# Mutations in an antibody Fv against bacterial lysine–tRNA ligase

## The starting design

The starting design was an antibody Fv, made of heavy-chain (HC) and light-chain (LC) variable domains, directed at a bacterial lysine–tRNA ligase sequence that may represent a single domain. All structures and binding outcomes described here were computed, and none was measured in an experiment.

Target sequence: MELQFVESSMIQAFGYDEKTETLLVIFNSGKTYQYSEVPKETYEGLLASDSKGSYMRNFVIDCYPYVLMKKR

Starting design: VH: QVQLVQSGAEVKKPGASVKVSCKAFGYTFTRHAIHWVRQAPGQGLEWVGWIFPKRGRTNYAQKFQGRVTMTRDTSISTAYMELSRLRSDDTAVYYCARPSDQDLSSLFFQYWGQGTMVTVSS VL: DIQMTQSPSSVSASVGDRVTIACRASQSINDHLNWYQQRPGKAPQLLIYAADDLASGVPSRFSGSGSGTDFTLTINSLQPEDFATYYCQQIPNRPWTFGGGTKLEIK

Folding the sequences together gives this model.
């Protein structure tokens, strides 16, 4: 999966794998979350959004299963 | 304290449908998923699907696609699972479960309802 | 799909014993593995998450270890209330599969 690096108050980067419907998000805190079962249209909305943080809060956070990726 | 309270036991005939409810207490209902997990008598645990109440998104295990519908009513903090075209092998205890409050994953099922026995017999 | 294999399927032990239960994933799941305890007639309870982290309120006699494909749950100094069935669960991949369970019987 390719990462899109962005300027945002909430996130550093995100990437999407259409085959697995997996959205990976790197937050400015340094935490990386893997969201599961994310439809392509949600990813495309994030990609096109003017505010990545607002989109995340409204359409991703609390909307899809996730795991926090450990640094190990 | 977080609590999930489920509807009572059901006895159904093959071909019927059943709708099980799961009422949430002690937290903001729209902030956490509700998962449904079933357990046939003497058997292990089987994940059925999830609903995220905030936007009503759902996802079902392939085995249940076309027969299960998960819904919620945010005004009464209640999730529902409806299973149609019941068969005898759908006889099981059906649990609702909520993820942990920890920020690590929405897949750590820390809070469970008491279970709802659904018996399918002729 | 990732298959989870638990062993043994049952174990009989005495109060005070050390018991170890194994769980193997068909492919690597890093440390994304949970353990649940289910006492007879009760809903499951989360014991351990992320392979080795104890859930809130879980006694320190429970511990988890492992990464990749091989994981263990250990109970040190077995107590009468530990009579239960134990399930592992992988969470990286749908359908978030449970192991078949290990029934712990107290002698």
């Amino acid at each position: 999966m390719e990462l899109q690096f962005v300027e945002s108050s909430m996130i550093q980067a995100f990437g999407y794998d259409e085959k697995t419907e997996t959205l990976l998000v790197i937050f400015n805190s340094g935490k990386t979350y893997q969201y599961s079962e994310v439809p392509k249209e949600t990813y495309e909305g994030l990609l096109a959004s003017d505010s990545k943080g607002s989109y995340m809060r409204n359409f991703v956070i609390d909307c899809y299963p996730y795991v926090l990726m450990k640094k190990r | 304290q977080v609590q999930l309270v489920q509807s009572g036991a059901e006895v159904k005939k093959p071909g019927a449908s059943v709708k099980v409810s799961c009422k949430a207490f002690g937290y903001t209902f729209t902030r956490h998923a509700i998962h449904w997990v079933r357990q046939a008598p003497g058997q292990g645990l089987e994940w059925v699907g999830w609903i995220f109440p905030k936007r009503g998104r759902t996802n079902y295990a392939q085995k249940f696609q076309g027969r299960v519908t998960m819904t919620r009513d945010t005004s009464i903090s209640t999730a529902y699972m409806e299973l149609s075209r019941l068969r005898s092998d759908d006889t099981a205890v059906y649990y609702c479960a909520r993820p942990s409050d920890q920020d690590l994953s929405s897949l750590f099922f820390q809070y469970w309802g008491q279970g709802t026995m659904v018996t399918v017999s002729s | 799909d990732i298959q989870m294999t638990q062993s043994p399927s049952s174990v009989s032990a005495s109060v005070g014993d050390r018991v170890t239960i194994a769980c193997r994933a068909s492919q690597s799941i890093n440390d994304h593995l949970n353990w649940y305890q289910q006492r007879p007639g009760k809903a499951p309870q989360l014991l351990i998450y992320a392979a080795d982290d104890l859930a809130s309120g879980v006694p320190s006699r429970f511990s988890g270890s492992g990464s990749g494909t091989d994981f263990t749950l250990t109970i040190n100094s077995l107590q009468p209330e530990d009579f239960a069935t134990y399930y592992c669960q992988q969470i990286p991949n749908r359908p978030w599969t449970f192991g078949g369970g290990t029934k712990l019987e107290i002698k």

Residues are numbered sequentially along each chain, without an antibody numbering scheme.

In the model, the Fv sat over target residues Asp62 to Leu68, a loop running into a strand. Target Pro65 lay in the middle, surrounded by HC Trp50, Phe52, Ser106 and Leu107 and by LC Trp96. CDR-H3 ran along the strand, hydrogen bonding to the backbone of target Tyr66 and Leu68, while HC Lys54 and Arg55 reached the backbone of a nearby target helix.

Salt bridges ringed this centre. HC Arg31 paired with target Asp62, HC Asp103 with target Lys31, and LC Arg94 with target Glu37. LC Asp31 and Asp53 both met target Lys70, and the former also reached target Arg72.

Each variant was built on, and compared with, the best design so far, called the template.

## LC D52Y

With LC D52Y in CDR-L2, predicted affinity stayed about level, and the template was kept. The aspartate had only grazed target Lys70 and Arg72, and the tyrosine merely brushed Lys70. This position probably lay too far out for its charge to matter much.

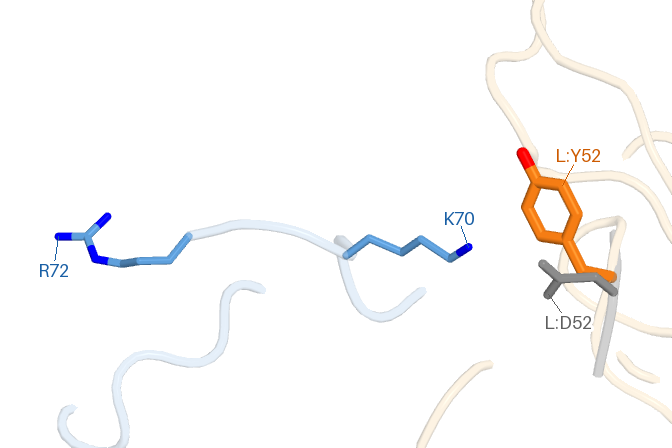
LC D52Y is shown with the old side chain in gray, the new one in orange, and target Lys70 and Arg72 in blue. In every panel, a dashed line is a polar contact in that particular model; the text goes by what most predictions agree on, which may be fewer bonds.

## HC S106L

HC S106L, in CDR-H3, scored far below the template. The serine had nestled against target Pro65 and Tyr66, bonding to the Tyr66 backbone through both its own backbone and its hydroxyl. The variant could not be placed reliably on the target. Leucine lacks the hydroxyl and may also have crowded the strand.

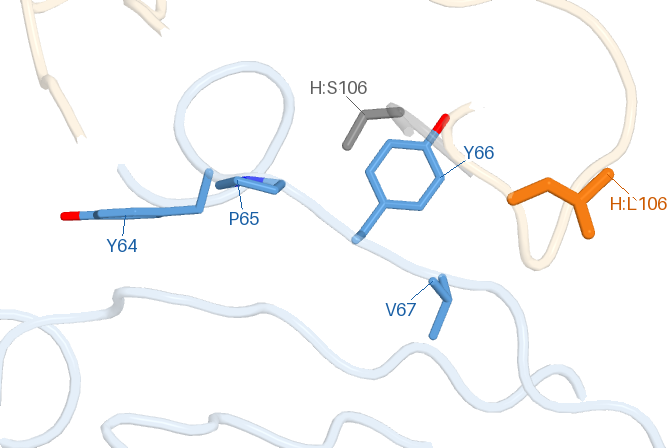
HC S106L is overlaid on the template's pose, beside target Tyr64, Pro65, Tyr66 and Val67.

## HC S106P

Predicted affinity fell steeply with HC S106P, and the model settled on no dependable binding arrangement. Proline has neither a hydroxyl nor a backbone NH, and it restricts loop shape, so it plausibly disrupted the pairing with target Tyr66.

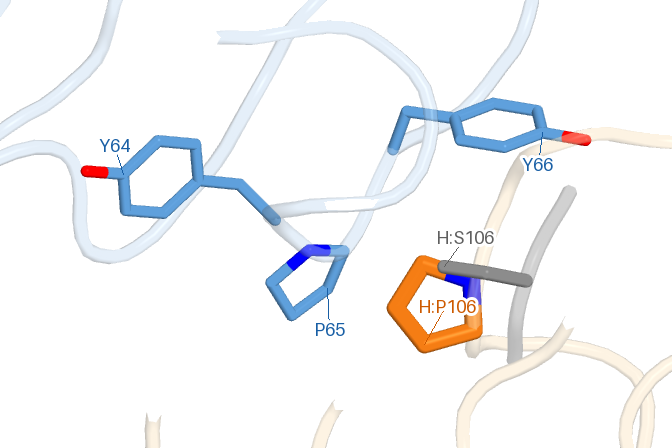
HC S106P is superimposed on the template's pose, with target Tyr64, Pro65 and Tyr66.

## HC S106A

HC S106A was also predicted to be severely damaging, and its placement was uncertain. Alanine is essentially serine without the hydroxyl, so excess bulk could hardly be blamed. The simplest reading of all three substitutions was that the side-chain hydrogen bond to the backbone of target Tyr66 mattered.

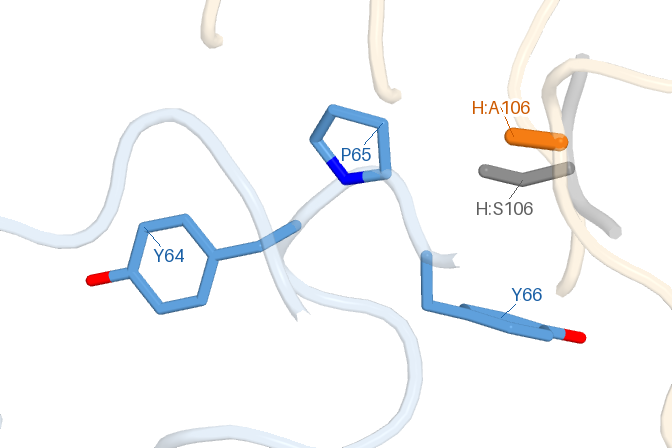
HC S106A appears beside target Tyr64, Pro65 and Tyr66.

## HC R55F, HC S106P and LC R94S

The combination of HC R55F, HC S106P and LC R94S scored below the template. In CDR-H2, Arg55 had bonded to the backbone of target Asn58 and leaned on target Phe59 and Cys63. In CDR-L3, Arg94 had paired with target Glu37. Both charges went, along with the serine hydroxyl, and no trustworthy pose emerged. The proline could have sufficed to cause the drop, though the contacts did not explain why it fared worse alone.

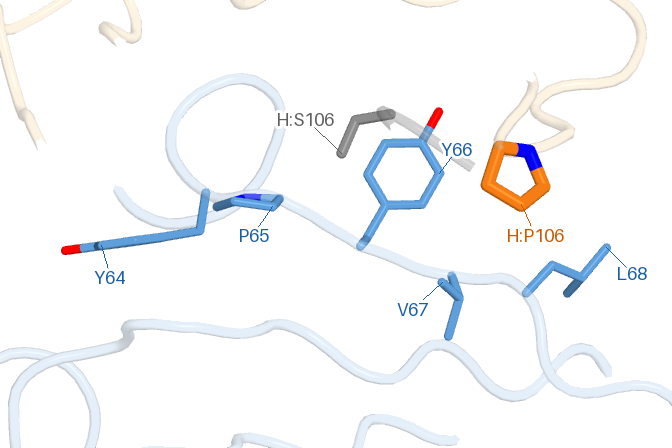
HC S106P from this variant is laid onto the template's pose, beside target Tyr64 through Leu68.

## HC R31K, F52I and D103M

Together, HC R31K, F52I and D103M, one in each heavy-chain CDR, were expected to hurt binding. Lysine kept the charge facing target Asp62 but shortened its reach, isoleucine removed the ring lying across the target loop, and methionine could not reproduce the polar bonds to target Lys31 and Tyr33. With simultaneous changes and an uncertain pose, no single mutation could be blamed.

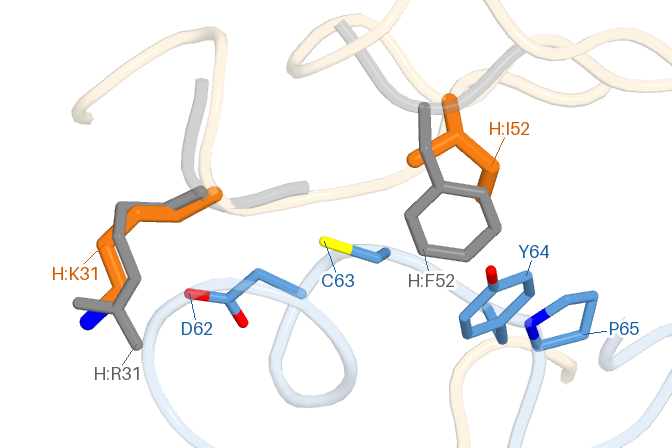
HC F52I and R31K are shown with target Asp62, Cys63, Tyr64 and Pro65.

## HC W50V

HC W50V, in CDR-H2, sent predicted affinity sharply down and left the binding mode unresolved. The broad tryptophan ring had rested against target Glu37 and Pro65. A short, branched valine probably could not span that space.

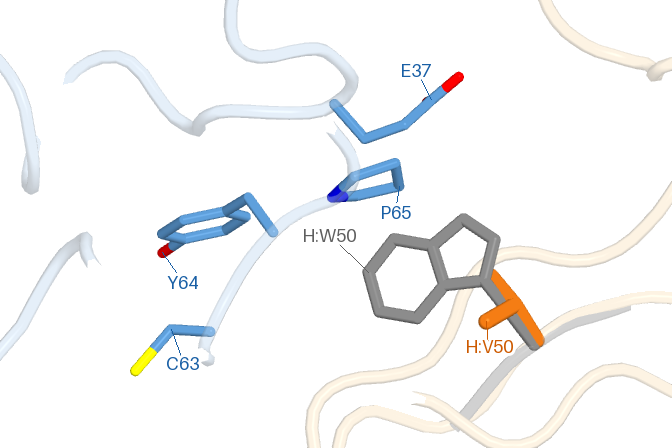
HC W50V is overlaid on the template's pose, near target Glu37, Cys63, Tyr64 and Pro65.

## HC F52N

The HC F52N variant scored far below the template, which was still the starting design. This CDR-H2 phenylalanine had covered target Asp62, Cys63, Tyr64 and Pro65. No reliable complex was obtained with asparagine, whose small polar amide was presumably a poor substitute for a flat, nonpolar face.

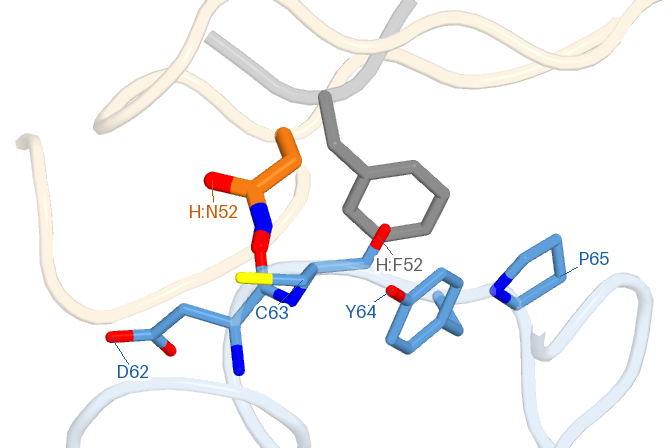
HC F52N is drawn against target Asp62 through Pro65.

## HC L104Y

With HC L104Y in CDR-H3, predicted affinity rose greatly, and the variant became the template. The backbone hydrogen bond to target Leu68 survived, but where leucine had rested on Leu68, tyrosine lay against target Val67. The ring may have fitted the strand's surface better. That contact did not persist in later models, however, so it was at most a partial explanation.

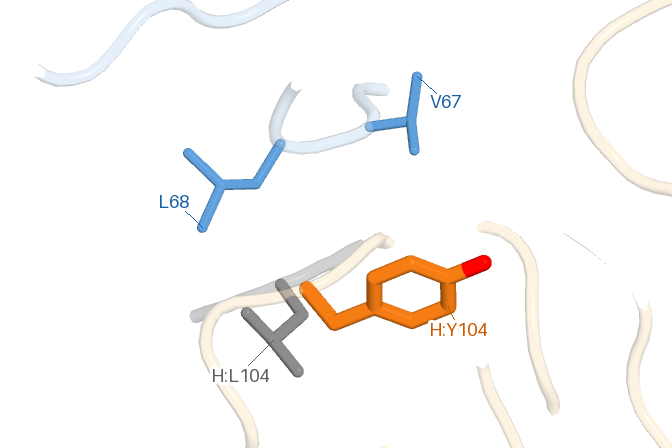
HC L104Y is shown alongside target Val67 and Leu68.

## LC R94Y

LC R94Y was predicted to be highly damaging relative to the new template. The salt bridge to target Glu37 gave way to a glancing contact. Elsewhere, HC Asn59 lost its packing against target Glu37, as did HC Asp103 against target Tyr33. Beyond removing a charge, the bulky ring may have shifted how the Fv sat.

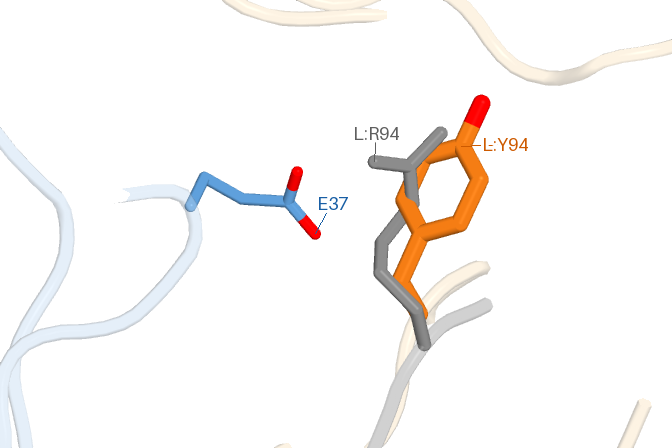
LC R94Y appears next to target Glu37.

## HC R31F

HC R31F, in CDR-H1, caused a large fall in predicted affinity, and the variant could not be positioned with confidence. Arginine had formed a salt bridge with target Asp62. Phenylalanine offers a carboxylate neither a countercharge nor a hydrogen-bond donor, which likely accounted for the loss.

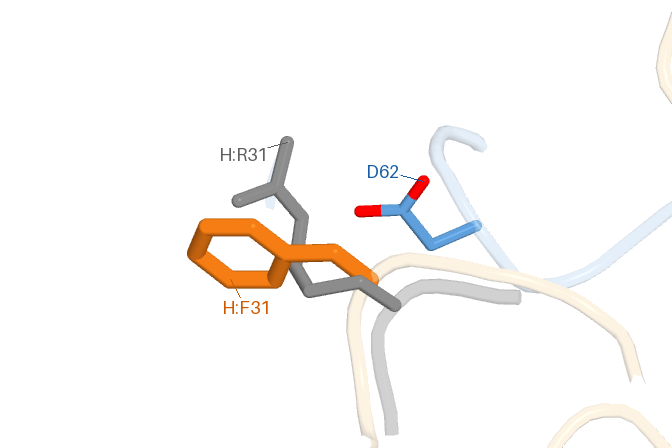
HC R31F is shown with target Asp62.

## HC L107Y

HC L107Y, in CDR-H3, scored below the template. Tyrosine touched target Pro65 as leucine had, but HC Ser106 moved its packing from target Tyr66 to Pro65, and LC Ile91 gained contact with target Val67. The larger side chain may have nudged CDR-H3 out of its preferred fit, at a cost the new contacts did not repay.

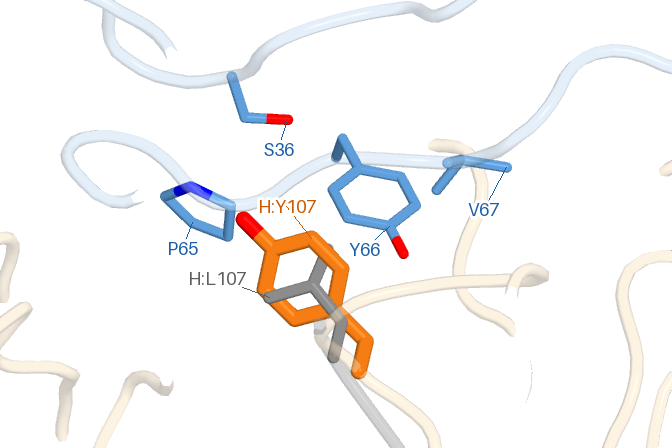
HC L107Y is drawn among target Ser36, Pro65, Tyr66 and Val67.

## HC W50Y

HC W50Y was predicted to be advantageous and joined HC L104Y in the template. Tyrosine preserved the packing against target Glu37 and Pro65 and added a hydrogen bond to Glu37. Nearby, HC Arg57 traded its hydrogen bond to target Tyr64 for one to the Glu37 backbone and met target Pro39, while HC Arg31 settled against target Asp62. Set beside the valine result, this suggested that the position needed a ring and could also use a hydroxyl.

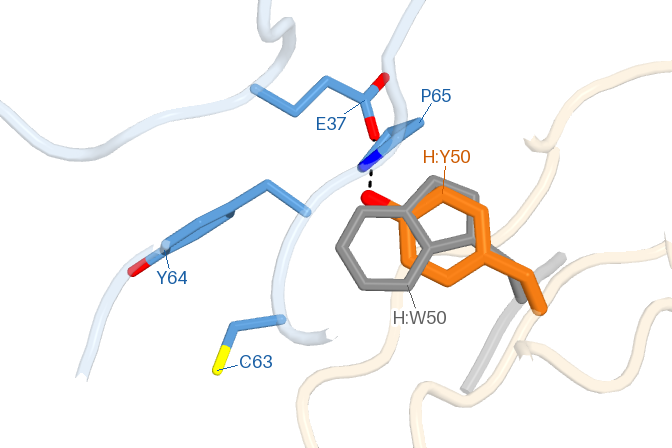
HC W50Y is shown with target Glu37, Cys63, Tyr64 and Pro65.

## HC Y104E, L107S and F109S

Combining HC Y104E, L107S and F109S in CDR-H3 made predicted affinity plunge. Position 104 lost its backbone bond to target Leu68, position 107 left target Pro65, and HC Ser105 released the target Tyr66 backbone. Packing by HC Arg57 and Asn59 was lost too, and a new salt bridge between LC Arg94 and target Glu21 suggested a displaced Fv. HC Phe109 had made no lasting target contact but may have supported the loop. The individual effects could not be separated.

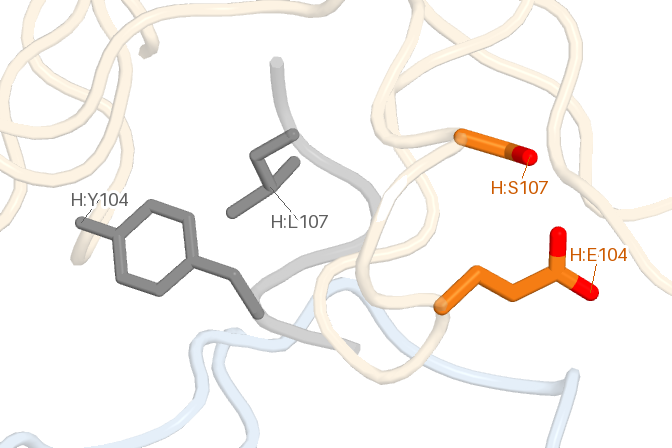
HC Y104E and L107S are shown with the template laid onto the variant's pose, with no target residue near enough to draw.

## HC F52M

HC F52M was expected to hurt binding badly. Methionine still reached target Cys63 and Tyr64 but lost Asp62 and Pro65 on either side. Since a flexible nonpolar chain fared poorly, as had asparagine and the combination containing isoleucine, the breadth of the ring seemed to matter beyond hydrophobicity alone.

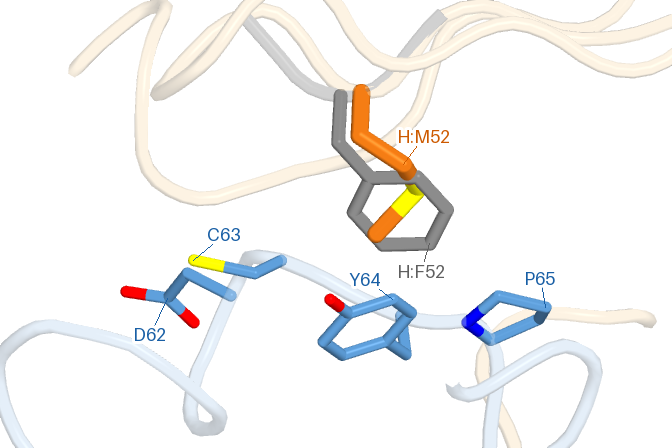
HC F52M appears against target Asp62 through Pro65.

## HC N59S, LC R94S and LC W96Y

Predicted affinity rose with HC N59S, LC R94S and LC W96Y together, and all three entered the template. Each original residue had touched target Glu37. In CDR-H2, Ser59 kept a hydrogen bond to it but gave up the packing. In CDR-L3, Ser94 lost the salt bridge, and Tyr96 only skimmed target Ser36, Glu37 and Pro65. HC Arg57 also left target Pro39.

These thinner contacts did not explain the gain, and no mutation could be credited alone. Smaller residues may have eased crowding around target Glu37, now also bonded by HC Tyr50. The salt bridge was dispensable in this setting, so the earlier LC R94Y result may have reflected tyrosine's bulk or its different neighbours.

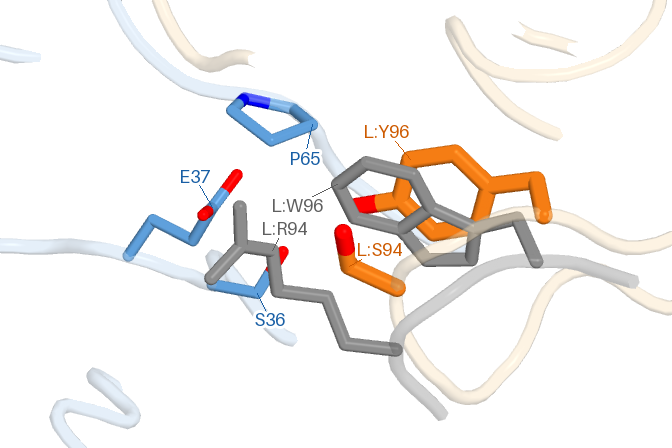
LC W96Y and R94S are shown near target Ser36, Glu37 and Pro65.

## LC H32F

LC H32F, in CDR-L1, was predicted to be tolerated without clear benefit, so the template stood. Both histidine and phenylalanine rested against target Val67, suggesting that either ring could supply this contact.

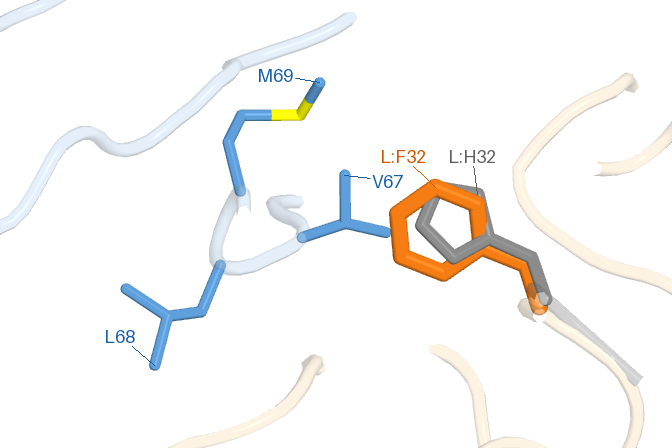
LC H32F is drawn beside target Val67, Leu68 and Met69.

## The final design

The best design carried HC W50Y, N59S and L104Y with LC R94S and W96Y. It scored far above the starting design, and its interface was predicted with confidence.

Final design: VH: QVQLVQSGAEVKKPGASVKVSCKAFGYTFTRHAIHWVRQAPGQGLEWVGYIFPKRGRTSYAQKFQGRVTMTRDTSISTAYMELSRLRSDDTAVYYCARPSDQDYSSLFFQYWGQGTMVTVSS VL: DIQMTQSPSSVSASVGDRVTIACRASQSINDHLNWYQQRPGKAPQLLIYAADDLASGVPSRFSGSGSGTDFTLTINSLQPEDFATYYCQQIPNSPYTFGGGTKLEIK

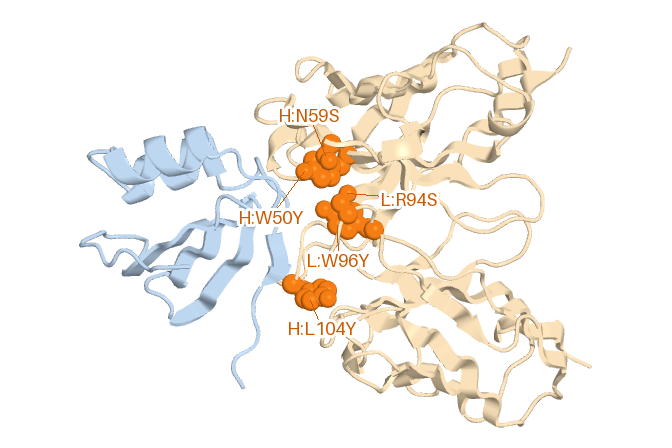
The whole final complex is shown with the target in pale blue, the binder in pale orange, and side chains that differ from the start as orange spheres.

## What this target wants from a binder

The predictions favoured aromatic rings around target Pro65: phenylalanine at HC 52 to span the loop, and tyrosine at HC 50 to combine packing with a hydrogen bond to target Glu37. Along the target strand from Tyr66 to Leu68, they favoured a CDR-H3 that bonded to the backbone, with tyrosine at HC 104 and serine at HC 106, supported by leucine at HC 107.

At the rim, the models favoured arginine at HC 31 opposite target Asp62. The best design also kept aspartates facing target Lys31 and Lys70, and HC Lys54 and Arg55 against the helix, though none of these was tested alone. Near target Glu37, serines at HC 59 and LC 94 with tyrosine at LC 96 were preferred as a set. LC 32 and LC 52 each accepted the one substitution tried.

The predictions argued against removing the rings at HC 50 and 52, replacing HC Ser106, or stripping the large side chains from CDR-H3 together. They also disfavoured the aromatic replacements tried at HC 31, HC 107 and LC 94.